Binding Limonene-1,2-Epoxide Hydrolase with a Small Helical Protein

The target is limonene-1,2-epoxide hydrolase from Sinobacterium, an enzyme that uses water to open the epoxide ring of its substrate. The binder is a minibinder of 80 residues. Every structure here is a computed model of the two proteins together, and every binding outcome is a prediction from such models, not a measurement.

Target sequence: MIDRVKAPECVENIALVKDFIAAIMRNEKAEILAFFAEQACYHNIPMEPRQGREEIWQELSIIHSLASAIDWQLHHIGSGEGGCVFTERSDRYQVRGQWVSFKVMGIFEIVDGRIMHWRDYFDLQQCMQQLS

Starting design: DELIRRIREMIEEVEEEYRRNPGHTDFQFYYVIARFARRALEDAMEDEDISDEEREEIMRRILDVLEILLRRIRKIEENQ

Co-folded model of the target and the binder:
Amino acid sequence: MIDRVKAPECVENIALVKDFIAAIMRNEKAEILAFFAEQACYHNIPMEPRQGREEIWQELSIIHSLASAIDWQLHHIGSGEGGCVFTERSDRYQVRGQWVSFKVMGIFEIVDGRIMHWRDYFDLQQCMQQLS
Amino acid sequence: DELIRRIREMIEEVEEEYRRNPGHTDFQFYYVIARFARRALEDAMEDEDISDEEREEIMRRILDVLEILLRRIRKIEENQ
């Protein structure tokens, strides 16, 4: 049975993730990294996980520093047991006036008001098809 | 320009490593990024509204990304 009465942390955590997505689109290092716990883990599931704020920034920078615009479209957002936050997104990046779009399901595990674990699930073949 | 040549060489290196091992998911992702880097390089070269200094800054960002990818590729190959 799904709990129909949300705890305050669920509401706060959803708002935190929405704010984080907005910060991602502004693409400013200090602002983005402030959302993470010092020991946070960011895992793009097809690849190796990244540990700590500097590795996370490096991972984000790989594609975000190459794009002329970043548009993460949030389609659905919800919370689960323990206050984790689930997102269904289209993560869009503009290059040479053209947009490429990656469909992503993500989960954010939040501890003490900061992202501690973040996992993104996506299809690399879909990504490759848009760039061929 | 020497920077453009170096960037193109690094893009080709990443793409070649993918072609030699196309089933490896990390290399698939790096190939996606290399394709982004190629588009970003072309945009920087063709943009008439930015200064030469701004263009060079963009190209150095591209170079930095490619250096990260090649270092990661070498680590993966050392562990295989």
């Amino acid at each position: 049975m799904i709990d129909r009465v949300k705890a305050p942390e669920c509401v706060e955590n959803i708002a935190l993730v929405k704010d984080f997505i907005a910060a991602i689109m502004r693409n400013e290092k200090a602002e983005i990294l402030a959302f993470f716990a010092e020991q946070a883990c960011y895992h793009n599931i097809p690849m190796e996980p990244r540990q700590g704020r500097e590795e996370i920034w490096q991972e984000l920078s790989i594609i975000h520093s190459l794009a002329s615009a970043i548009d993460w479209q949030l389609h659905h957002i919800g919370s689960g047991e323990g206050g984790c936050v689930f997102t269904e997104r289209s993560d869009r990046y503009q290059v040479r006036g053209q947009w490429v779009s990656f469909k992503v399901m993500g989960i954010f595990e939040i501890v003490d008001g900061r992202i501690m674990h973040w996992r993104d699930y996506f299809d690399l073949q879909q990504c490759m098809q848009q760039l061929s | 320009d020497e920077l453009i040549r170096r960037i193109r060489e690094m893009i080709e290196e990443v793409e070649e490593e993918y072609r030699r091992n196309p089933g490896h998911t990390d290399f698939q992702f790096y190939y996606v990024i290399a394709r982004f880097a190629r588009r970003a390089l072309e945009d920087a070269m063709e943009d008439e509204d930015i200064s030469d200094e701004e263009r060079e800054e963009i190209m150095r960002r591209i170079l930095d990304v490619l250096e990260i990818l090649l270092r990661r590729i070498r680590k993966i190959e050392e562990n295989q």

The starting design is modelled with helices 2 and 3 against the target and only a small contribution from helix 1. On helix 2, Phe36 has the broadest greasy contact, touching target Ile63, Leu66, Tyr93, Val95, Val100 and Leu131, while Phe29 meets target Met47 and Leu124. On helix 3, Val65, Ile68 and Leu69 gather around target Ile62. Charge matters at the edges. Binder Asp26 sits near target Glu48, which is also negative. Binder Arg72 pairs with target Glu59 but lies close to target Arg50, which is also positive.

Each trial changes the best design so far, called the template. A changed design becomes the new template only if it is predicted to bind better.

Trial 1. Q: What does F29V + I68V do, shortening one side chain on helix 2 and one on helix 3?
A: Predicted binding is weaker, and the template stays. Val29 still reaches target Met47 and Leu124, as Phe29 did. Val68 keeps only a faint touch on target Gln58 and Ile62, where Ile68 sat firmly. Nearby, Leu69 loses target Ile62 and Thr25 loses its hydrogen bond to the backbone of target Pro46. A likely reason is that the smaller side chains cover less greasy surface, though the pair cannot be separated.

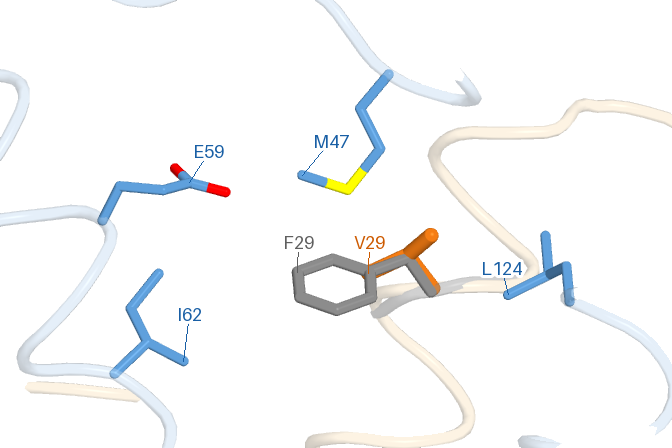
F29V, with the old side chain in gray, the new one in orange and target residues Met47, Glu59, Ile62 and Leu124 in blue. In every panel, a dashed line is a polar contact in that particular model; a bond that most other predictions lack is treated as absent in the text.

Trial 2. Q: What if F36L + L69W makes helix 2 smaller at one point and helix 3 larger at another?
A: This is a far poorer predicted binder, so the template is kept. Leu36 holds on to target Ile63, Val95 and Leu131 but gives up Leu66, Tyr93 and Val100. Trp69 meets target Ile62, just as Leu69 did, so its extra bulk gains no new partner. The lost coverage at position 36 may explain much of the drop, but Trp69 could share the blame.

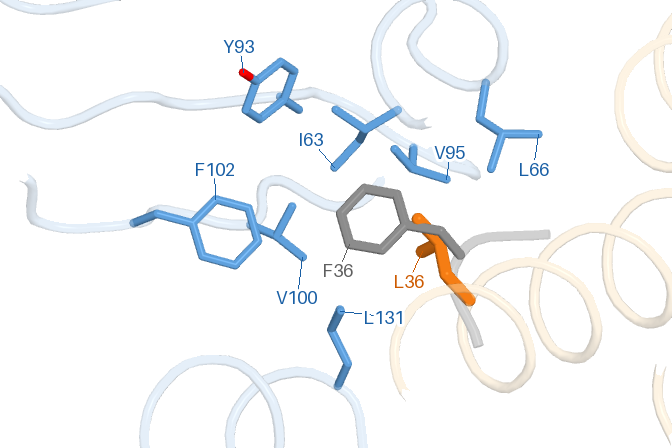
F36L, with target residues Ile63, Leu66, Tyr93, Val95, Val100, Phe102 and Leu131 drawn.

Trial 3. Q: How does E42D + I68L fare, a shorter acid on helix 2 and a reshaped greasy residue on helix 3?
A: Predicted binding is about the same, and the template does not change. Position 42 has no steady contact with the target before or after. Leu68 rests on target Gln58 and Ile62, exactly as Ile68 did. The two are equal in size and greasiness, which probably makes them interchangeable here. Elsewhere binder Asp43 gains a salt bridge with target Arg96, while Arg72 loses its hydrogen bond to target Gln58.

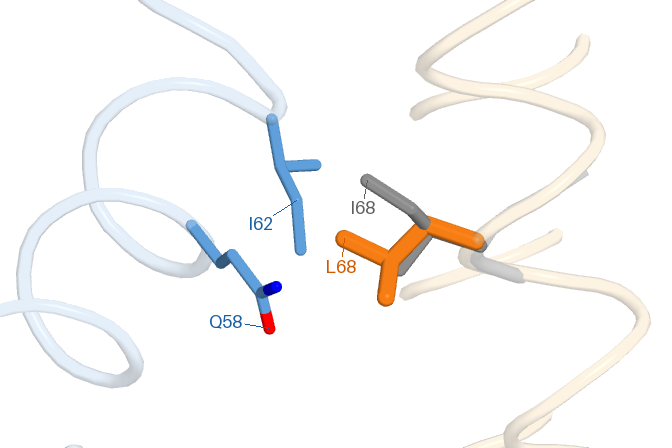
I68L, with target residues Gln58 and Ile62 drawn.

Trial 4. Q: And F29Y + R72M, which adds a hydroxyl on helix 2 and removes a charge on helix 3?
A: Predicted binding is far weaker, and the template stays. Tyr29 touches the same target residues as Phe29, Met47 and Leu124. Met72 still lies on target Arg50 and Gln58, but the salt bridge with target Glu59 is gone, as an uncharged side chain cannot form one. Asp26 gains a salt bridge with target Arg50, yet the design still falls. The contacts do not show which change does the harm.

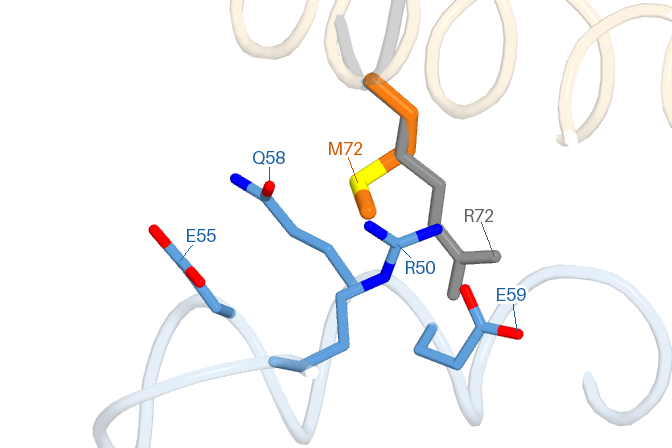
R72M, with the old binder laid onto the new pose and target residues Arg50, Glu55, Gln58 and Glu59 drawn.

Trial 5. Q: What follows from Y18A + R55K, one change on helix 1 and one on helix 3?
A: The prediction hardly moves, so the template remains. Tyr18 rests on target Met128, and Ala18 has no steady contact at all. Position 55 touches nothing on the target in either form. The Tyr18 contact therefore seems to add little to predicted binding.

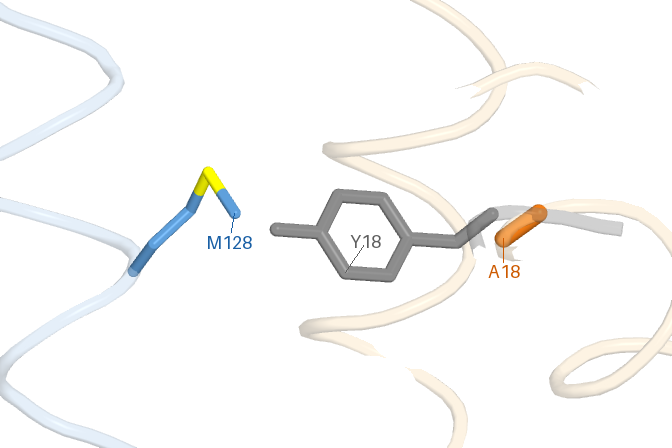
Y18A, with target residue Met128 drawn.

Trial 6. Q: What happens with R35K + A37T + I68P, two changes on helix 2 and a proline on helix 3?
A: It is a far poorer predicted binder, and the template is kept. Arg35 hydrogen-bonds to the backbone of target Leu131 and lies against that residue, whereas Lys35 only grazes it. Position 37 brushes target Leu66 either way. Pro68 loses both target Gln58 and Ile62. Proline fits badly inside a helix, which is a plausible cause, but the three changes are not tested apart.

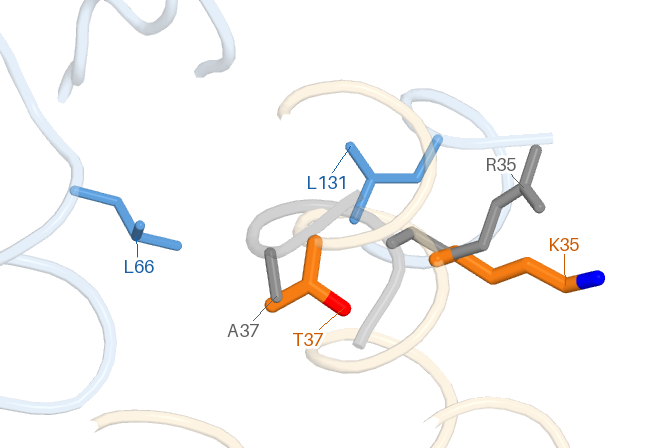
R35K and A37T, with target residues Leu66 and Leu131 drawn.

Trial 7. Q: What does D26E + R72F do, lengthening an acid on helix 2 and replacing a charge with an aromatic ring on helix 3?
A: Predicted binding is stronger, and this design becomes the template. Asp26 touched target Met47 and sat near Glu48. Glu26 keeps both neighbors, hydrogen-bonds to the backbone of Glu48 and forms a salt bridge with target Arg50. Phe72 gives up Arg72's salt bridge with target Glu59 but lies across target Arg50, Gln58, Glu59 and Ile62. Losing a positive charge beside Arg50 may help. The binder also shifts in its pose, so credit cannot be divided.

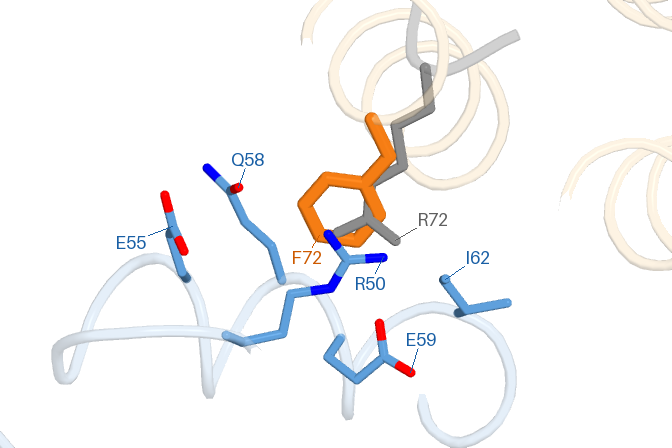
R72F, with target residues Arg50, Glu55, Gln58, Glu59 and Ile62 drawn.

Trial 8. Q: Starting from that new template, what does T25Q + R71K do, on helices 2 and 3?
A: This is a better predicted binder, and it takes over as the template. In the shifted pose Thr25 only grazed target Pro46 and Leu124, and the longer Gln25 now rests properly on Leu124. Lys71 stays against target Gln58, as Arg71 did, and adds a hydrogen bond to it. Greater reach at position 25 may contribute, but the two changes arrive together.

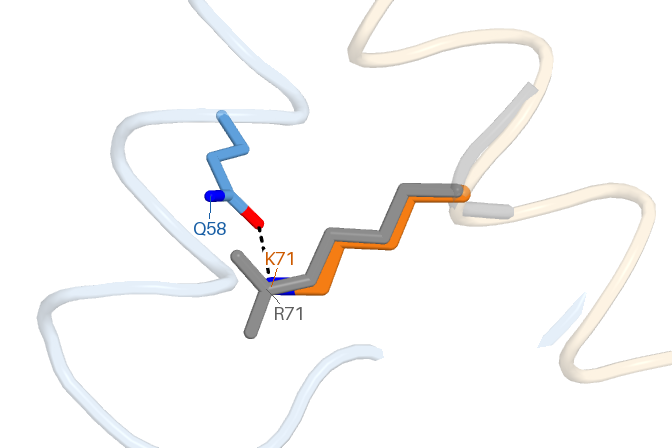
R71K, with target residue Gln58 drawn.

Trial 9. Q: What about F36L + R39A, two smaller side chains on the same face of helix 2?
A: Predicted binding falls far below the template, which stays in place. Phe36 now touches target Leu66, Val95, Arg96 and Leu131, while Leu36 finds only Val100. Arg39 sat on target Arg96 despite the matching charge and hydrogen-bonded to the backbone of Leu131, but Ala39 barely reaches target Gln98. Two neighboring side chains shrink at once, which probably leaves this patch poorly covered.

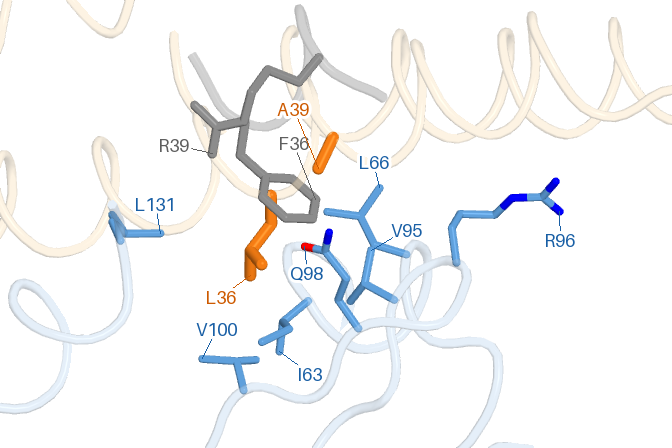
F36L and R39A, with target residues Ile63, Leu66, Val95, Arg96, Gln98, Val100 and Leu131 drawn.

Trial 10. Q: How does Q25L + E26A + K75A do, removing polar groups from helices 2 and 3?
A: Far worse, in predicted binding, and the template holds. Leu25 swaps target Leu124 for Pro46. Ala26 still touches target Met47 but loses the hydrogen bond to the backbone of Glu48 and the salt bridge with Arg50. Ala75 loses Lys75's salt bridge with target Glu55. Two opposite-charge pairs vanish together, a reasonable explanation, though Leu25 may matter too.

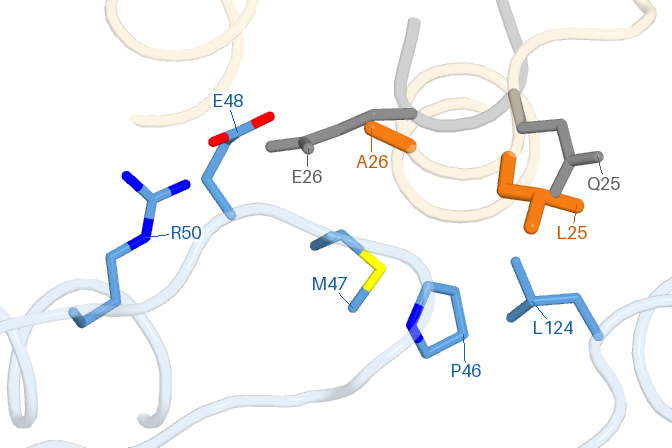
E26A and Q25L, with target residues Pro46, Met47, Glu48, Arg50 and Leu124 drawn.

Trial 11. Q: What if F29R + R61F + I62L puts a charge in place of an aromatic ring on helix 2, with two changes on helix 3?
A: The result is a far poorer predicted binder, and the template is unchanged. Phe29 touched target Met47, Leu124, Met128 and Leu131. Arg29 keeps only Met47 of these, while gaining a salt bridge with target Glu59 and a hydrogen bond to the backbone of Glu48. It also crowds target Arg50, and Glu26 loses its contacts with Met47 and Glu48 as the pose shifts. Phe61 gains firmer contact with target Ser65, and Leu62 still just brushes Leu66. A charged side chain is probably a poor substitute among greasy neighbors.

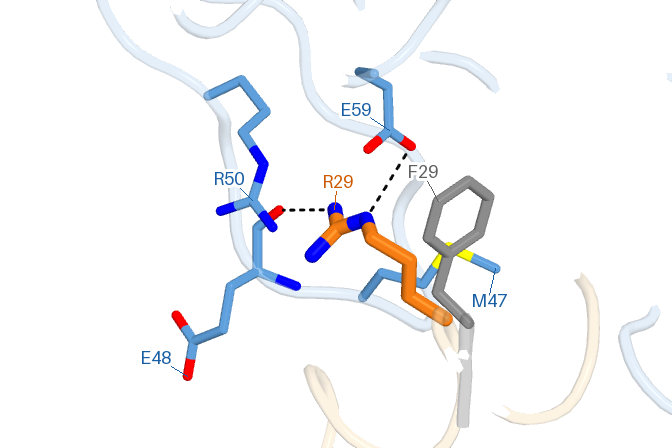
F29R, with the old binder laid onto the new pose and target residues Met47, Glu48, Arg50 and Glu59 drawn.

Trial 12. Q: What does Y18A + F36L + A40I do, with one change on helix 1 and two on helix 2?
A: Predicted binding is stronger, and this becomes the template. Position 18 has no steady contact before or after. Leu36 keeps target Val95 and Arg96 but drops Leu66 and Leu131. Ala40 touched only target Arg96, and Ile40 touches both Arg96 and Leu66. The larger Ile40 may make up for some of the surface lost at position 36, where Leu appeared in weaker designs beside Ala40.

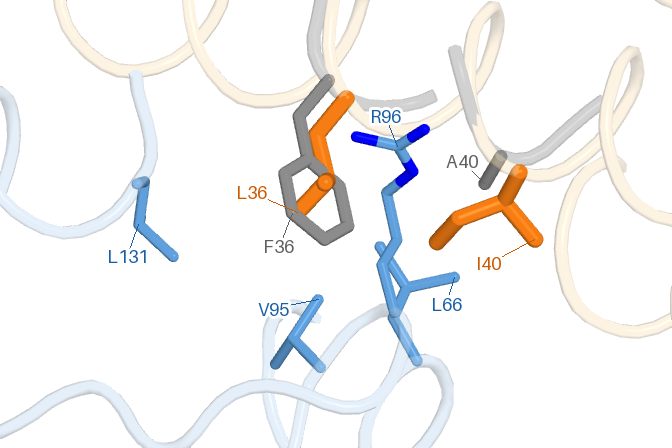
F36L and A40I, with target residues Leu66, Val95, Arg96 and Leu131 drawn.

Trial 13. Q: Does R39E + R61N, reversing a charge on helix 2 and removing one on helix 3, alter the prediction?
A: Barely, so the template stays. Arg39 lies on target Arg96, positive beside positive, and Glu39 turns that clash into a salt bridge. Asn61 grazes target Ser65 just as Arg61 did. Gln25 loses its contact with target Leu124, which might offset the better charge match, but the contacts do not settle it.

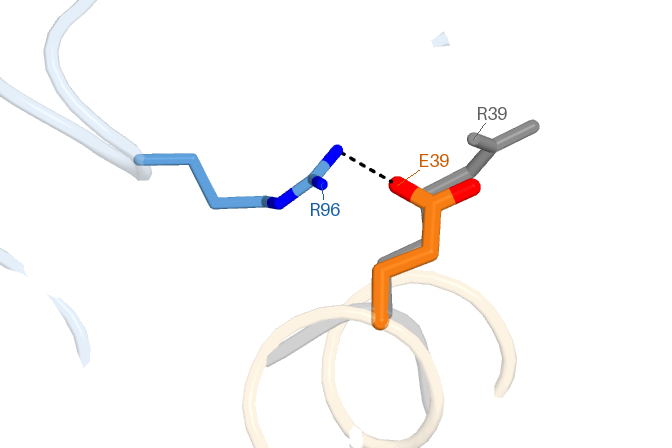
R39E, with target residue Arg96 drawn.

Trial 14. Q: What comes of E26L + I33F, two greasier or bulkier side chains on helix 2?
A: This is a poorer predicted binder, and the template is kept. Leu26 retains target Met47 but loses the Glu48 backbone hydrogen bond and the Arg50 salt bridge. Phe33 widens its contact from target Ile62 alone to Ile62, Ile63 and Leu131. That gain does not rescue the design, perhaps because a greasy residue at 26 cannot pair with Arg50.

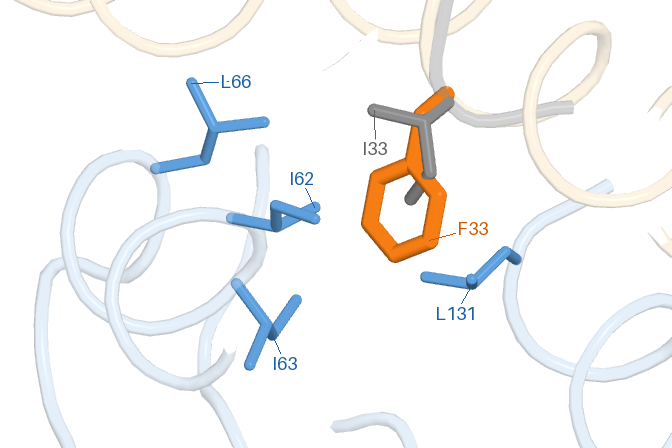
I33F, with target residues Ile62, Ile63, Leu66 and Leu131 drawn.

Trial 15. Q: And E26R + L36R + K75R, three arginines spread over helices 2 and 3?
A: Predicted binding is weaker, leaving the template as it was. Arg26 forms a salt bridge with target Glu48 but loses the one Glu26 made with Arg50. Arg36 hydrogen-bonds to the backbone of target Gln130 and Leu131, yet sits near positive Arg96. Arg75 keeps the salt bridge with target Glu55 but now lies close to Arg50. Added positive charge near two target arginines is a likely cost.

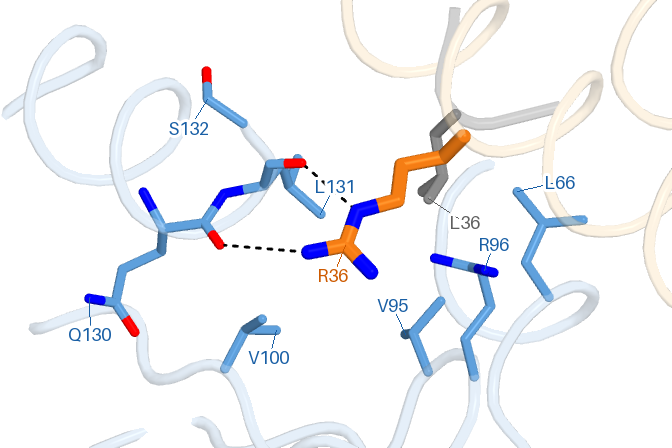
L36R, with target residues Leu66, Val95, Arg96, Val100, Gln130, Leu131 and Ser132 drawn.

Trial 16. Q: What does Q25V + E26D + E46R do, all on helix 2?
A: Predicted binding is about the same, so the template is not replaced. Val25 only skims target Pro46 and Leu124, where Gln25 rested on Leu124. Asp26 keeps target Met47 and the hydrogen bond to the backbone of Glu48 but loses the salt bridge with Arg50, perhaps because it is shorter. Position 46 touches nothing in either form. Phe29 trades target Leu131 for Ile62, and Gln28 gains Met128, which may balance the losses.

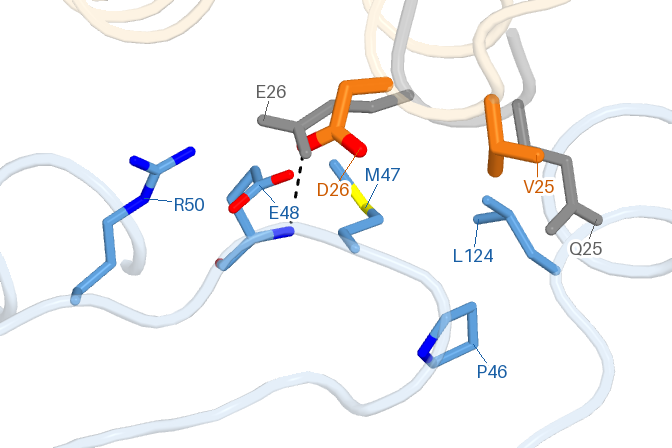
E26D and Q25V, with target residues Pro46, Met47, Glu48, Arg50 and Leu124 drawn.

That is the last trial. The best design is the template set in trial 12, which carries Y18A + T25Q + D26E + F36L + A40I + R71K + R72F relative to the start. Its predicted binding is far stronger than the starting design's.

Final design: DELIRRIREMIEEVEEEARRNPGHQEFQFYYVIARLARRILEDAMEDEDISDEEREEIMRRILDVLEILLKFIRKIEENQ

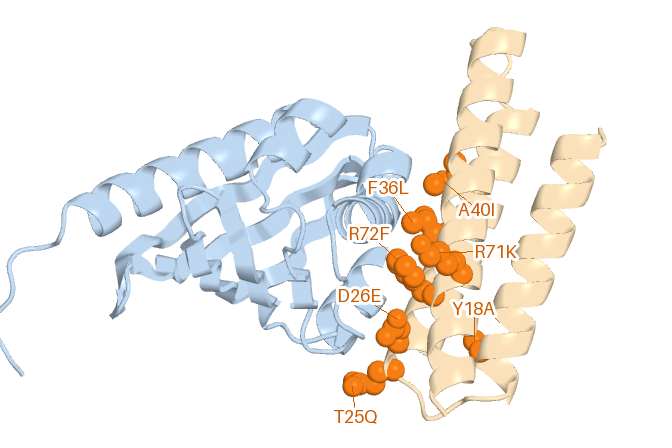
The whole final complex, with the target in pale blue, the binder in pale orange and the side chains that differ from the start as orange spheres.

What this target wants from a binder, as far as the predictions show, is a greasy core with well-matched charges around it. On helix 2, position 29 favors Phe against target Met47, Ile63, Leu124, Met128 and Leu131. Designs with Val, Tyr or Arg there are all predicted weaker, though always alongside other changes. Position 36 appears to need a greasy side chain by target Val95, and Leu does well in the one design that also has Ile40. On helix 3, position 68 accepts Ile or Leu against Gln58 and Ile62, while Val and Pro appear only in weaker designs.

Position 26 favors an acid near target Arg50. Glu and Asp are predicted about equal there, while Ala, Leu and Arg all come with losses. Phe72, lying over Arg50, Gln58 and Ile62, belongs to the first improved design, and Lys75 pairs with Glu55. Position 18 can be small, and position 39 tolerates either charge. The predictions advise against trimming the greasy contacts, placing prolines within the helices, or adding positive charge beside target Arg50 and Arg96. Since most changes were tried in groups, these remain leanings to test one at a time.